The target is an OsmC family protein from Actinomycetes, possibly a single domain of it. Its binding site consists mainly of helices, flanked by loops and a little strand.

Target sequence: MGYAACFGTTLALLGQRGKLRADDAEIDSSVTLIPTDGGRFELGVDLRISLPSVTGEQAVGLVETAHQICPYSNATRGNIDVTLVVNGTRL

The starting binder is an antibody Fv: VH: QVQLVQSGAEVKKPGSSVKVSCKASGYTFTSRYMHWVRQAPGQGLEWMGWILPLLEVTQYNEKFKGRVTITADKSTSTAYMELSSLRSEDTAVYYCARGRMALDYWGQGTTVTVSS VL: DIQMTQSPSSLSASVGDRVTITCKASQNVFSKLAWYQQKPGKAPKSLISSASTLQSGVPSRFSGSGSGTDFTLTISSLQPEDFATYFCQQYIKAPSTFGQGTKVEIK

Structure prediction before any mutation:
Amino acid sequence: MGYAACFGTTLALLGQRGKLRADDAEIDSSVTLIPTDGGRFELGVDLRISLPSVTGEQAVGLVETAHQICPYSNATRGNIDVTLVVNGTRL
Amino acid sequence: QVQLVQSGAEVKKPGSSVKVSCKASGYTFTSRYMHWVRQAPGQGLEWMGWILPLLEVTQYNEKFKGRVTITADKSTSTAYMELSSLRSEDTAVYYCARGRMALDYWGQGTTVTVSS
Amino acid sequence: DIQMTQSPSSLSASVGDRVTITCKASQNVFSKLAWYQQKPGKAPKSLISSASTLQSGVPSRFSGSGSGTDFTLTISSLQPEDFATYFCQQYIKAPSTFGQGTKVEIK
């Protein structure tokens, strides 16, 4: 989906700024339809990011910052429950 | 031991600028967000923005549009907040605070007084 | 911007009382809510993040609950050192915003 691609591009650009290799990120995204009252649905999004070349707090910082500035993250903020996992660590 | 030590109190005239420093110790400075929050006398807390020194990326509260600049010097583990075009309503205590998005450690505060 | 409204603005209580402070967000903030304690002349101190996660070194008499728009900070048995002003903060969307504060005073 467009979210994962946009997020990956954002990570790569931020990696360049921080002199961290983030262009090898692998992003698995999933979208869940969550039934609500009244027969309507809400969306849940899971983004699972593997950063093979970046570890620890640096990886957390990259992903959190990407989530703050990525256009899709800005569009979903407050409306969709987005879960981020980086290198196995849920944010 | 995480410690955030801010520069001393300032008295400024309207129209001038102030630059407050925040020296960090006891953790990896570059890997944690540094936020700036101010508190006018008798009032609540107002978020101004953050920097992640690792990436040199900032986010600002639009209220301060064009008047606030947040920077970091990685070599001295020091963050700075500069507020320009000062007005009397900018009189406040200015805090630096560390954290992801919630703030876990705070500096002691820097009182900035803007008066003619 | 997301408005954060605290209730009450102030309260008077005695040592040993159970104190409840509420915080209401104008929009869904999920669980991205923190609580702070501030004593006069001092910087705020972190109490709770993620609506209910107690910060290191914070006594267990403090607890937080809620999600979405309605949140509560509870002090189960008020101690003398708990007389202070308490603030909530949403951090889901910039600008991050704080409640106006709740002053807890000695009765």
């Amino acid at each position: 989906m467009g979210y994962a691609a946009c997020f990956g591009t954002t990570l790569a650009l931020l990696g360049q700024r921080g002199k961290l290799r983030a262009d090898d990120a692998e992003i698995d995204s999933s979208v869940t339809l969550i039934p609500t009252d009244g027969g309507r649905f809400e969306l849940g999004v899971d983004l699972r990011i593997s950063l093979p070349s970046v570890t620890g707090e640096q990886a957390v910082g990259l992903v959190e910052t990407a989530h703050q500035i990525c256009p899709y993250s800005n569009a979903t903020r407050g409306n969709i429950d987005v879960t981020l996992v980086v290198n196995g660590t849920r944010l | 031991q995480v410690q955030l030590v801010q520069s001393g109190a300032e008295v400024k005239k309207p129209g001038s600028s102030v630059k407050v420093s925040c020296k960090a110790s006891g953790y990896t400075f570059t890997s944690r967000y540094m936020h700036w929050v101010r508190q006018a006398p008798g009032q609540g807390l107002e978020w101004m923005g953050w920097i992640l020194p690792l990436l040199e990326v900032t986010q600002y509260n639009e209220k301060f549009k064009g008047r606030v600049t947040i920077t970091a010097d990685k070599s001295t583990s020091t963050a700075y907040m500069e507020l320009s075009s000062l007005r009397s309503e900018d009189t406040a205590v200015y805090y630096c605070a560390r954290g992801r998005m919630a703030l876990d450690y705070w500096g002691q505060g820097t009182t900035v007084t803007v008066s003619s | 911007d997301i408005q954060m409204t605290q209730s009450p603005s102030s309260l008077s209580a005695s040592v040993g009382d159970r104190v409840t402070i509420t915080c209401k967000a104008s929009q869904n903030v999920f669980s991205k809510l923190a609580w702070y304690q501030q004593k006069p002349g001092k910087a705020p101190k972190s109490l709770i993040s993620s609506a209910s996660t107690l910060q290191s070194g914070v006594p267990s008499r403090f607890s937080g609950s809620g999600s979405g728009t309605d949140f509560t900070l509870t002090i189960s048995s008020l101690q003398p050192e708990d007389f202070a002003t308490y603030f909530c903060q949403q951090y889901i969307k910039a600008p991050s915003t704080f409640g106006q504060g709740t002053k807890v005073e000695i009765k």

Binder residues carry H: for the heavy chain or L: for the light chain, and target residues have no prefix. Numbering is sequential along each chain rather than following an antibody scheme. All structures and outcomes here are computed, with no binding measurements behind them. Each mutant is made from and compared with the reference, the best design so far.

How does glutamine in place of H:Arg100 affect the bound state?

Prediction: It is destabilised. In CDR-H3, the arginine lies against Val60 and Glu64 and forms a salt bridge with the latter. Glutamine is shorter and neutral, so losing the charge pair is a plausible cause, although the mutant has no reliable pose to inspect.

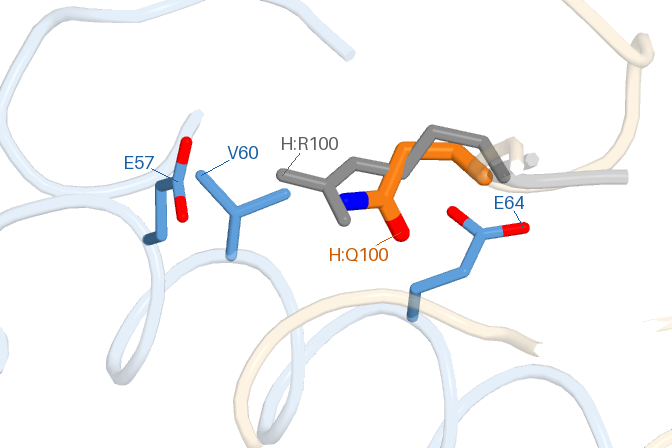
Glutamine (orange) in place of H:Arg100 (gray), with target residues Glu57, Val60 and Glu64 in blue. Here and below, any dashes link polar atoms that lie close in one sampled model; only those that persist from model to model count as bonds in the text.

Does lysine in place of H:Arg100 favour binding or disfavour it?

Prediction: It strongly disfavours it, and the binder cannot be placed with confidence. Lysine keeps the positive charge, which suggests that arginine's reach and flat guanidinium group also matter beside Val60 and Glu64.

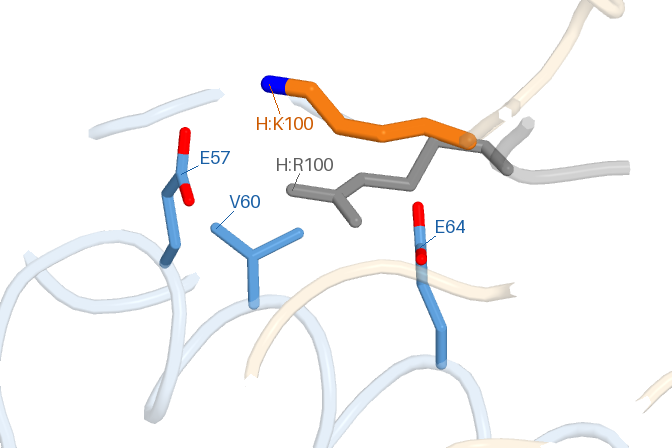
Lysine in place of H:Arg100, with Glu57, Val60 and Glu64.

Where does the mutant with glutamine in place of H:Leu55 land relative to the reference?

Prediction: Far below it. This CDR-H2 leucine nestles against Leu14, Leu62 and Thr65, while its backbone hydrogen-bonds to Arg17. The mutant's pose is uncertain, but a polar amide probably suits this largely hydrophobic patch poorly.

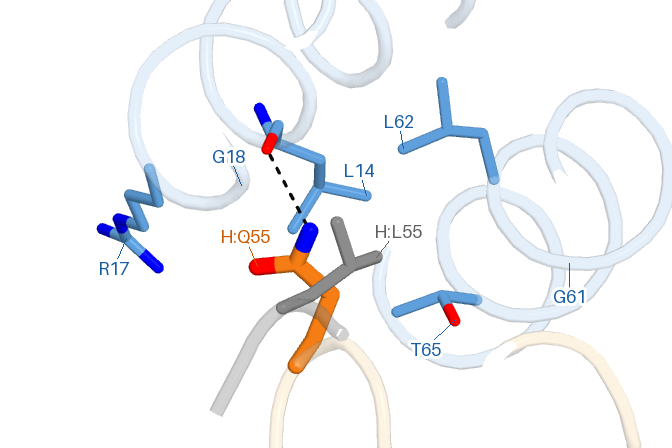
Glutamine in place of H:Leu55, with Leu14, Arg17, Leu62 and Thr65.

Do leucine in place of H:Tyr33 and methionine in place of H:Arg100 make a weaker binder?

Prediction: Yes, much weaker, with no dependable pose. The CDR-H1 tyrosine rests on Glu64 and hydrogen-bonds to the side chain and backbone of Thr65. The replacements can supply neither those bonds nor the arginine's salt bridge, and the loss cannot be divided between them.

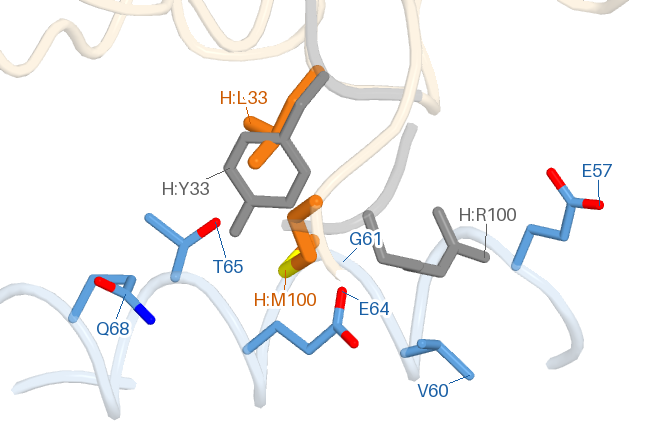
Leucine in place of H:Tyr33 and methionine in place of H:Arg100, laid onto the earlier design's pose, with Val60, Glu64 and Thr65.

Should the mutant with phenylalanine in place of H:Tyr33 and aspartate in place of L:Lys93 bind worse than the reference?

Prediction: Yes, far worse. Phenylalanine lacks the hydroxyl for bonding to Thr65, and aspartate puts a short acidic side chain where the CDR-L3 lysine lies along Arg77. Either edit or both could be responsible, and no trustworthy structure emerges to help decide.

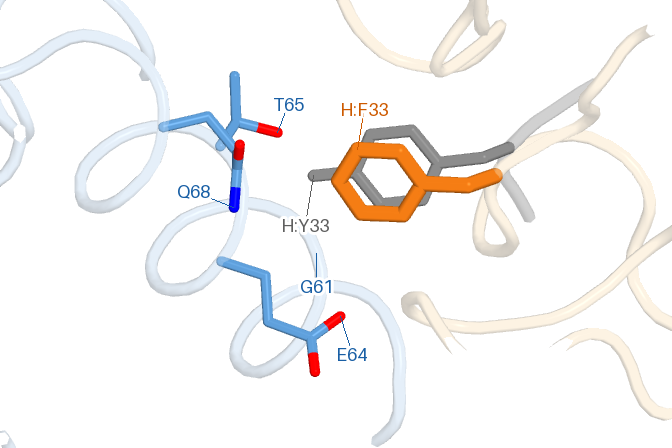
Phenylalanine in place of H:Tyr33, with Gly61, Glu64, Thr65 and Gln68.

What does histidine in place of L:Lys93 do to the bound state?

Prediction: It is essentially unaltered, and the reference stays. Histidine contacts Arg77 as lysine does, suggesting that this contact does not require a full positive charge.

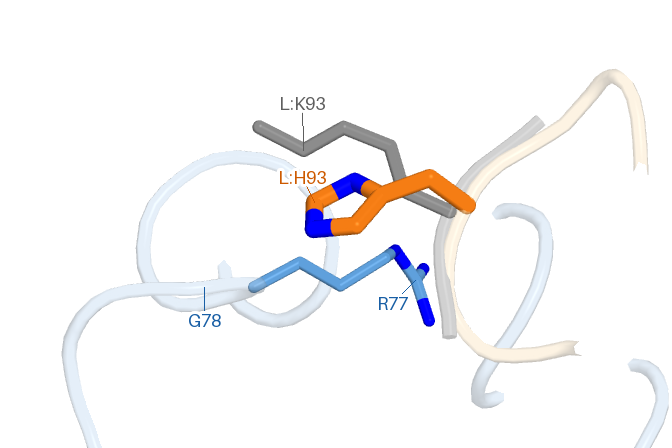
Histidine in place of L:Lys93, with Arg77 and Gly78.

Is binding favoured or disfavoured by asparagine in place of H:Tyr33?

Prediction: Heavily disfavoured, leaving the pose unresolved. Asparagine can form hydrogen bonds, but it is probably too small to cover Glu64 and reach Thr65 as the aromatic side chain does.

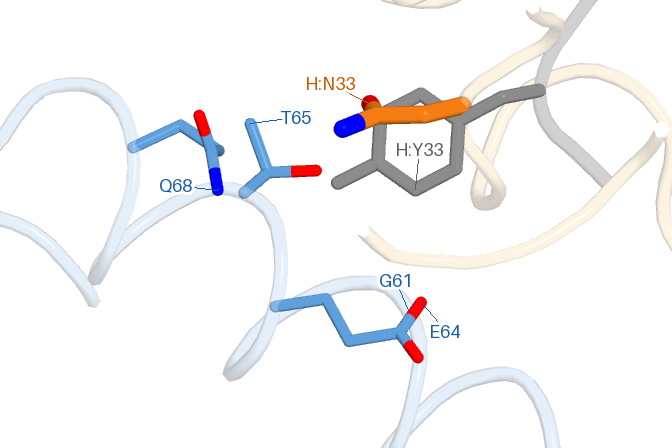
Asparagine in place of H:Tyr33, with Gly61, Glu64, Thr65 and Gln68.

Where does methionine in place of L:Lys93 put the binder relative to the reference?

Prediction: Above it, and this mutant becomes the reference. Both side chains lie against Arg77, so the contacts alone do not explain the gain. Methionine may offer similar flexible packing without bringing a positive charge close to the arginine.

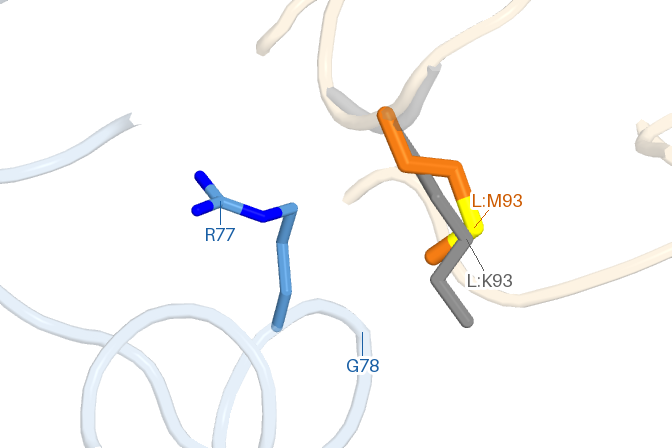
Methionine in place of L:Lys93, with Arg77 and Gly78.

Does aspartate in place of H:Ser31 weaken binding?

Prediction: No, it strengthens it, and the edit is carried forward. The CDR-H1 serine touches Glu57, whereas aspartate sits against Gln58 and hydrogen-bonds to it. H:Arg100 also switches its salt bridge from Glu64 to Glu57. The gain may come from the new bond or from this wider rearrangement.

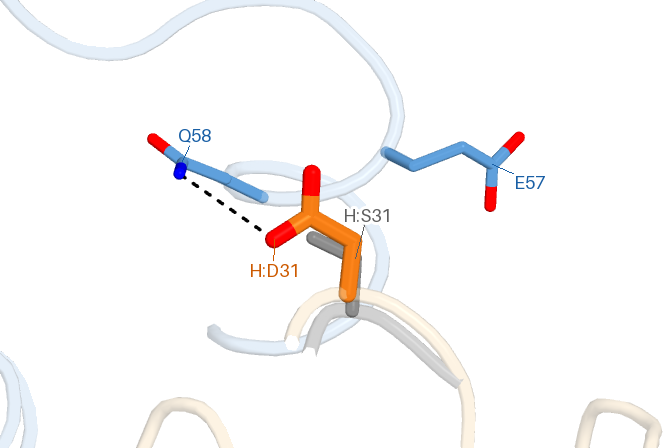
Aspartate in place of H:Ser31, with Glu57 and Gln58.

Should we expect phenylalanine in place of H:Leu55 to give poorer binding than the reference?

Prediction: Yes, poorer. The ring keeps leucine's contacts and adds Gly18, Leu20 and Gly61, but H:Leu54 loses Leu20 and H:Val57 loses Arg17. The H:Arg100 salt bridge also returns from Glu57 to Glu64. In these surroundings, the larger side chain may gain its contacts at its neighbours' expense.

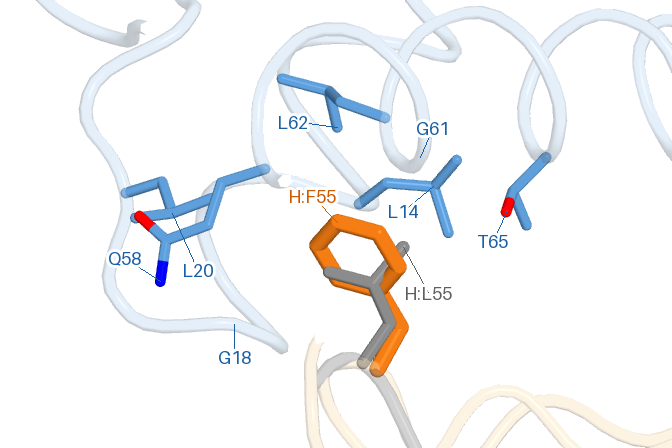
Phenylalanine in place of H:Leu55, with Leu14, Gly18, Leu20, Gly61, Leu62 and Thr65.

How does the bound state respond to methionine in place of H:Leu52 together with phenylalanine in place of H:Leu55?

Prediction: It is stabilised, and both edits join the reference. In CDR-H2, H:Leu52 rests on Gly61, while its replacement only grazes Gly61 and Thr65. H:Phe55 again covers the wider patch, now without the backbone bond to Arg17. H:Asp31 trades its Gln58 contacts for packing against Glu57, H:Arg32 loses its packing there, and H:Arg100 regains the Glu64 salt bridge.

Since phenylalanine alone is unfavourable, methionine makes the difference in this pairing, perhaps because its unbranched chain leaves room for the ring. Its effect without phenylalanine is untested.

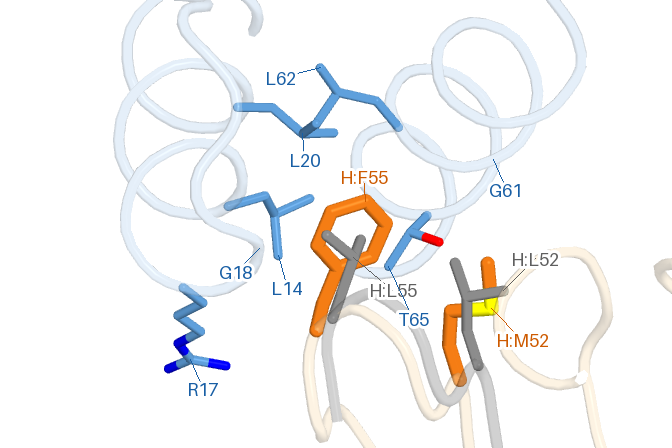
Methionine in place of H:Leu52 and phenylalanine in place of H:Leu55, with Leu14, Leu20, Gly61, Leu62 and Thr65.

On this reference, does glutamine in place of H:Arg100 favour binding or disfavour it?

Prediction: It disfavours it again. Packing and a salt bridge at Glu64 give way to faint contacts with Glu57, Val60, Gly61 and Glu64. H:Met52 settles onto Gly61 and H:Met101 onto Glu64, apparently without making up the loss.

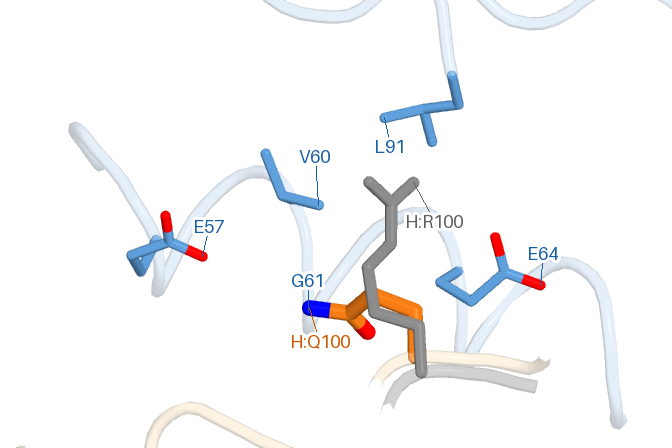
Glutamine in place of H:Arg100, with Glu57, Val60, Gly61 and Glu64.

Where does the mutant with valine in place of H:Leu54 stand against the reference?

Prediction: Below it. This CDR-H2 leucine now lies against Gly18, while valine only brushes Arg17 and Gly18. Valine seems too short to pack closely here, and new contacts from H:Met52 to Gly61 and H:Arg100 to Val60 do not compensate.

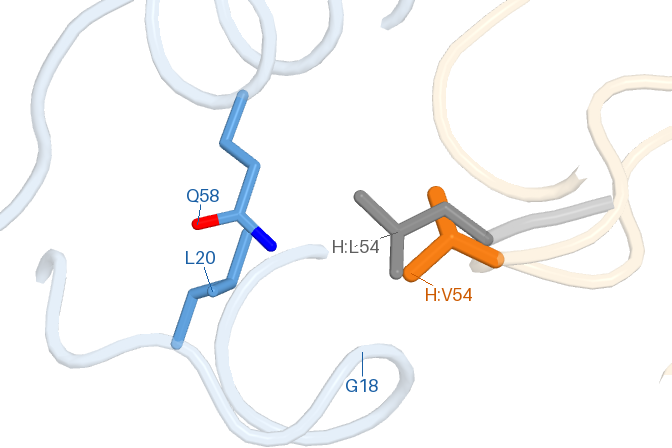
Valine in place of H:Leu54, with Gly18, Leu20 and Gln58.

Is the binder weaker with histidine in place of H:Arg32 and glutamine in place of H:Arg100?

Prediction: Yes, far weaker. In CDR-H1, histidine exchanges the salt bridge to Glu57 for a hydrogen bond and packing, while glutamine contacts Val60 instead of Glu64. Several neighbours gain contacts, though H:Phe55 loses Gly61. The drop exceeds that with glutamine alone, plausibly because both glutamates lose their charged partners.

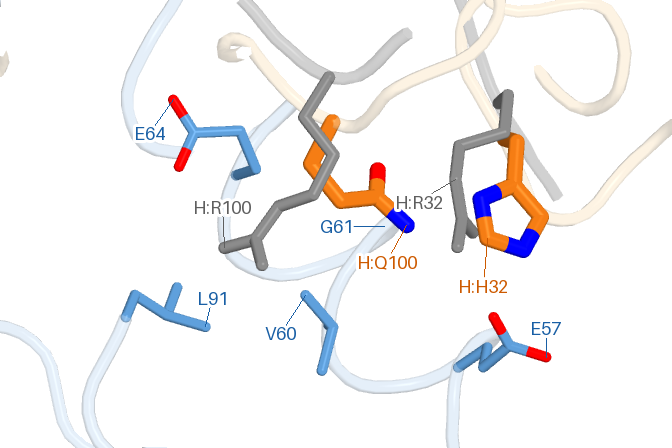
Histidine in place of H:Arg32 and glutamine in place of H:Arg100, with Glu57, Val60 and Glu64.

When deciding what to keep, should we expect worse binding from phenylalanine in place of H:Tyr33 plus glutamine in place of H:Arg100?

Prediction: No, about the same as the reference, which stays. Phenylalanine gives up the hydrogen bonds to Thr65 but still covers Glu64 and Thr65 and adds Gln68. Glutamine again meets Val60 instead of Glu64. H:Met52 closes onto Gly61 and Thr65, L:Phe30 gains Asn79, and H:Phe55 loses Gly61.

As glutamine alone is unfavourable, phenylalanine appears to offset its cost. At least in this setting, the ring seems to matter more than the hydroxyl.

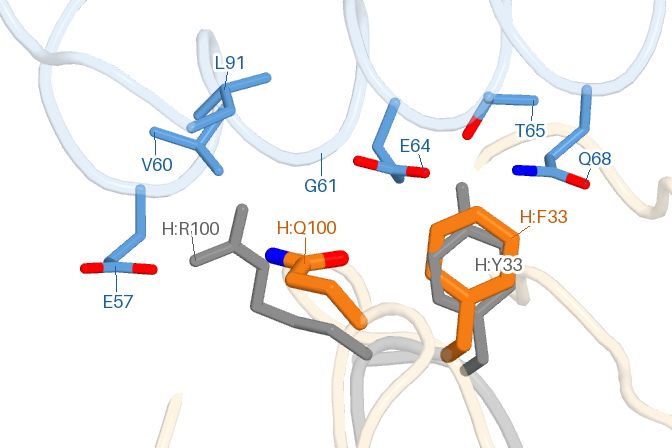
Phenylalanine in place of H:Tyr33 and glutamine in place of H:Arg100, with Val60, Glu64, Thr65 and Gln68.

What impact do leucine in place of H:Phe55 and histidine in place of H:Arg100 have on the bound state?

Prediction: It is destabilised. Leucine recovers the backbone bond to Arg17 but surrenders Gly18, Leu20 and Gly61, the last of which H:Met52 picks up. Histidine stays against Glu64, with a hydrogen bond replacing the salt bridge. Reduced packing and the lost charge pair could each contribute.

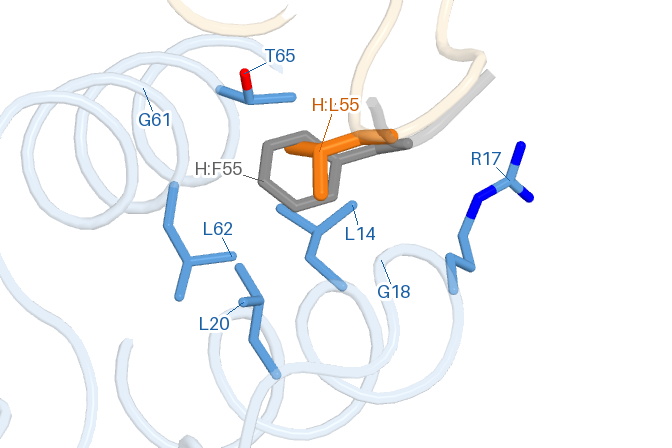
Leucine in place of H:Phe55, with Leu14, Arg17, Gly18, Leu20 and Gly61.

Does histidine in place of H:Arg32, on its own, favour binding or disfavour it?

Prediction: It disfavours it. Arginine forms a salt bridge with Glu57, which the shorter, mostly neutral histidine scarcely reaches. That loss probably outweighs the contact H:Arg100 gains with Val60.

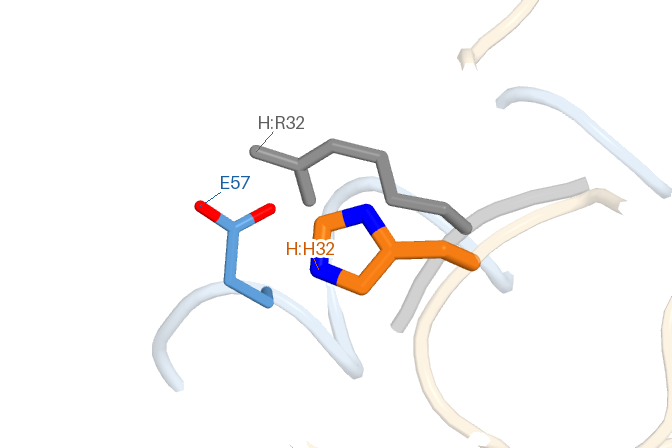
Histidine in place of H:Arg32, with Glu57.

Which design comes out best overall?

It has aspartate in place of H:Ser31, methionine in place of H:Leu52, phenylalanine in place of H:Leu55 and methionine in place of L:Lys93. It is predicted to bind far better than the starting design, and its interface is modelled with confidence.

Final sequence: VH: QVQLVQSGAEVKKPGSSVKVSCKASGYTFTDRYMHWVRQAPGQGLEWMGWIMPLFEVTQYNEKFKGRVTITADKSTSTAYMELSSLRSEDTAVYYCARGRMALDYWGQGTTVTVSS VL: DIQMTQSPSSLSASVGDRVTITCKASQNVFSKLAWYQQKPGKAPKSLISSASTLQSGVPSRFSGSGSGTDFTLTISSLQPEDFATYFCQQYIMAPSTFGQGTKVEIK

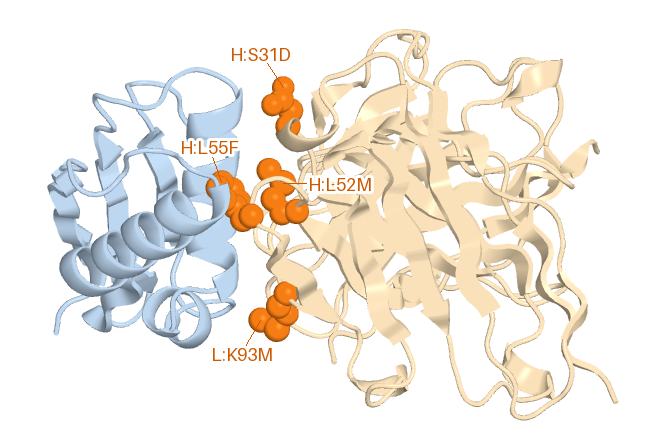
The whole final complex, with the target pale blue, the binder pale orange and the side chains that differ from the start as orange spheres.

What does this target want from a binder?

The predictions favour hydrophobic cover for the patch around Leu14, Leu20 and Leu62, best supplied by H:Phe55 when flexible H:Met52 accompanies it, with H:Leu54 reaching Gly18. They favour an aromatic ring at H:33 over Glu64 and Thr65, and arginines at H:32 and H:100 to pair with Glu57 and Glu64. Aspartate is preferred to serine at H:31, and methionine to lysine at L:93 beside Arg77. H:Trp50, H:Val57, H:Met101 and L:Phe30 complete the modelled interface, but their preferences are untested.

The predictions argue against a polar residue such as glutamine at H:55, phenylalanine there while H:52 is still leucine, a shorter side chain at H:54, and loss of the ring at H:33. Every tested replacement of either arginine alone is also predicted to weaken binding, even lysine at H:100, so shape appears to count alongside charge.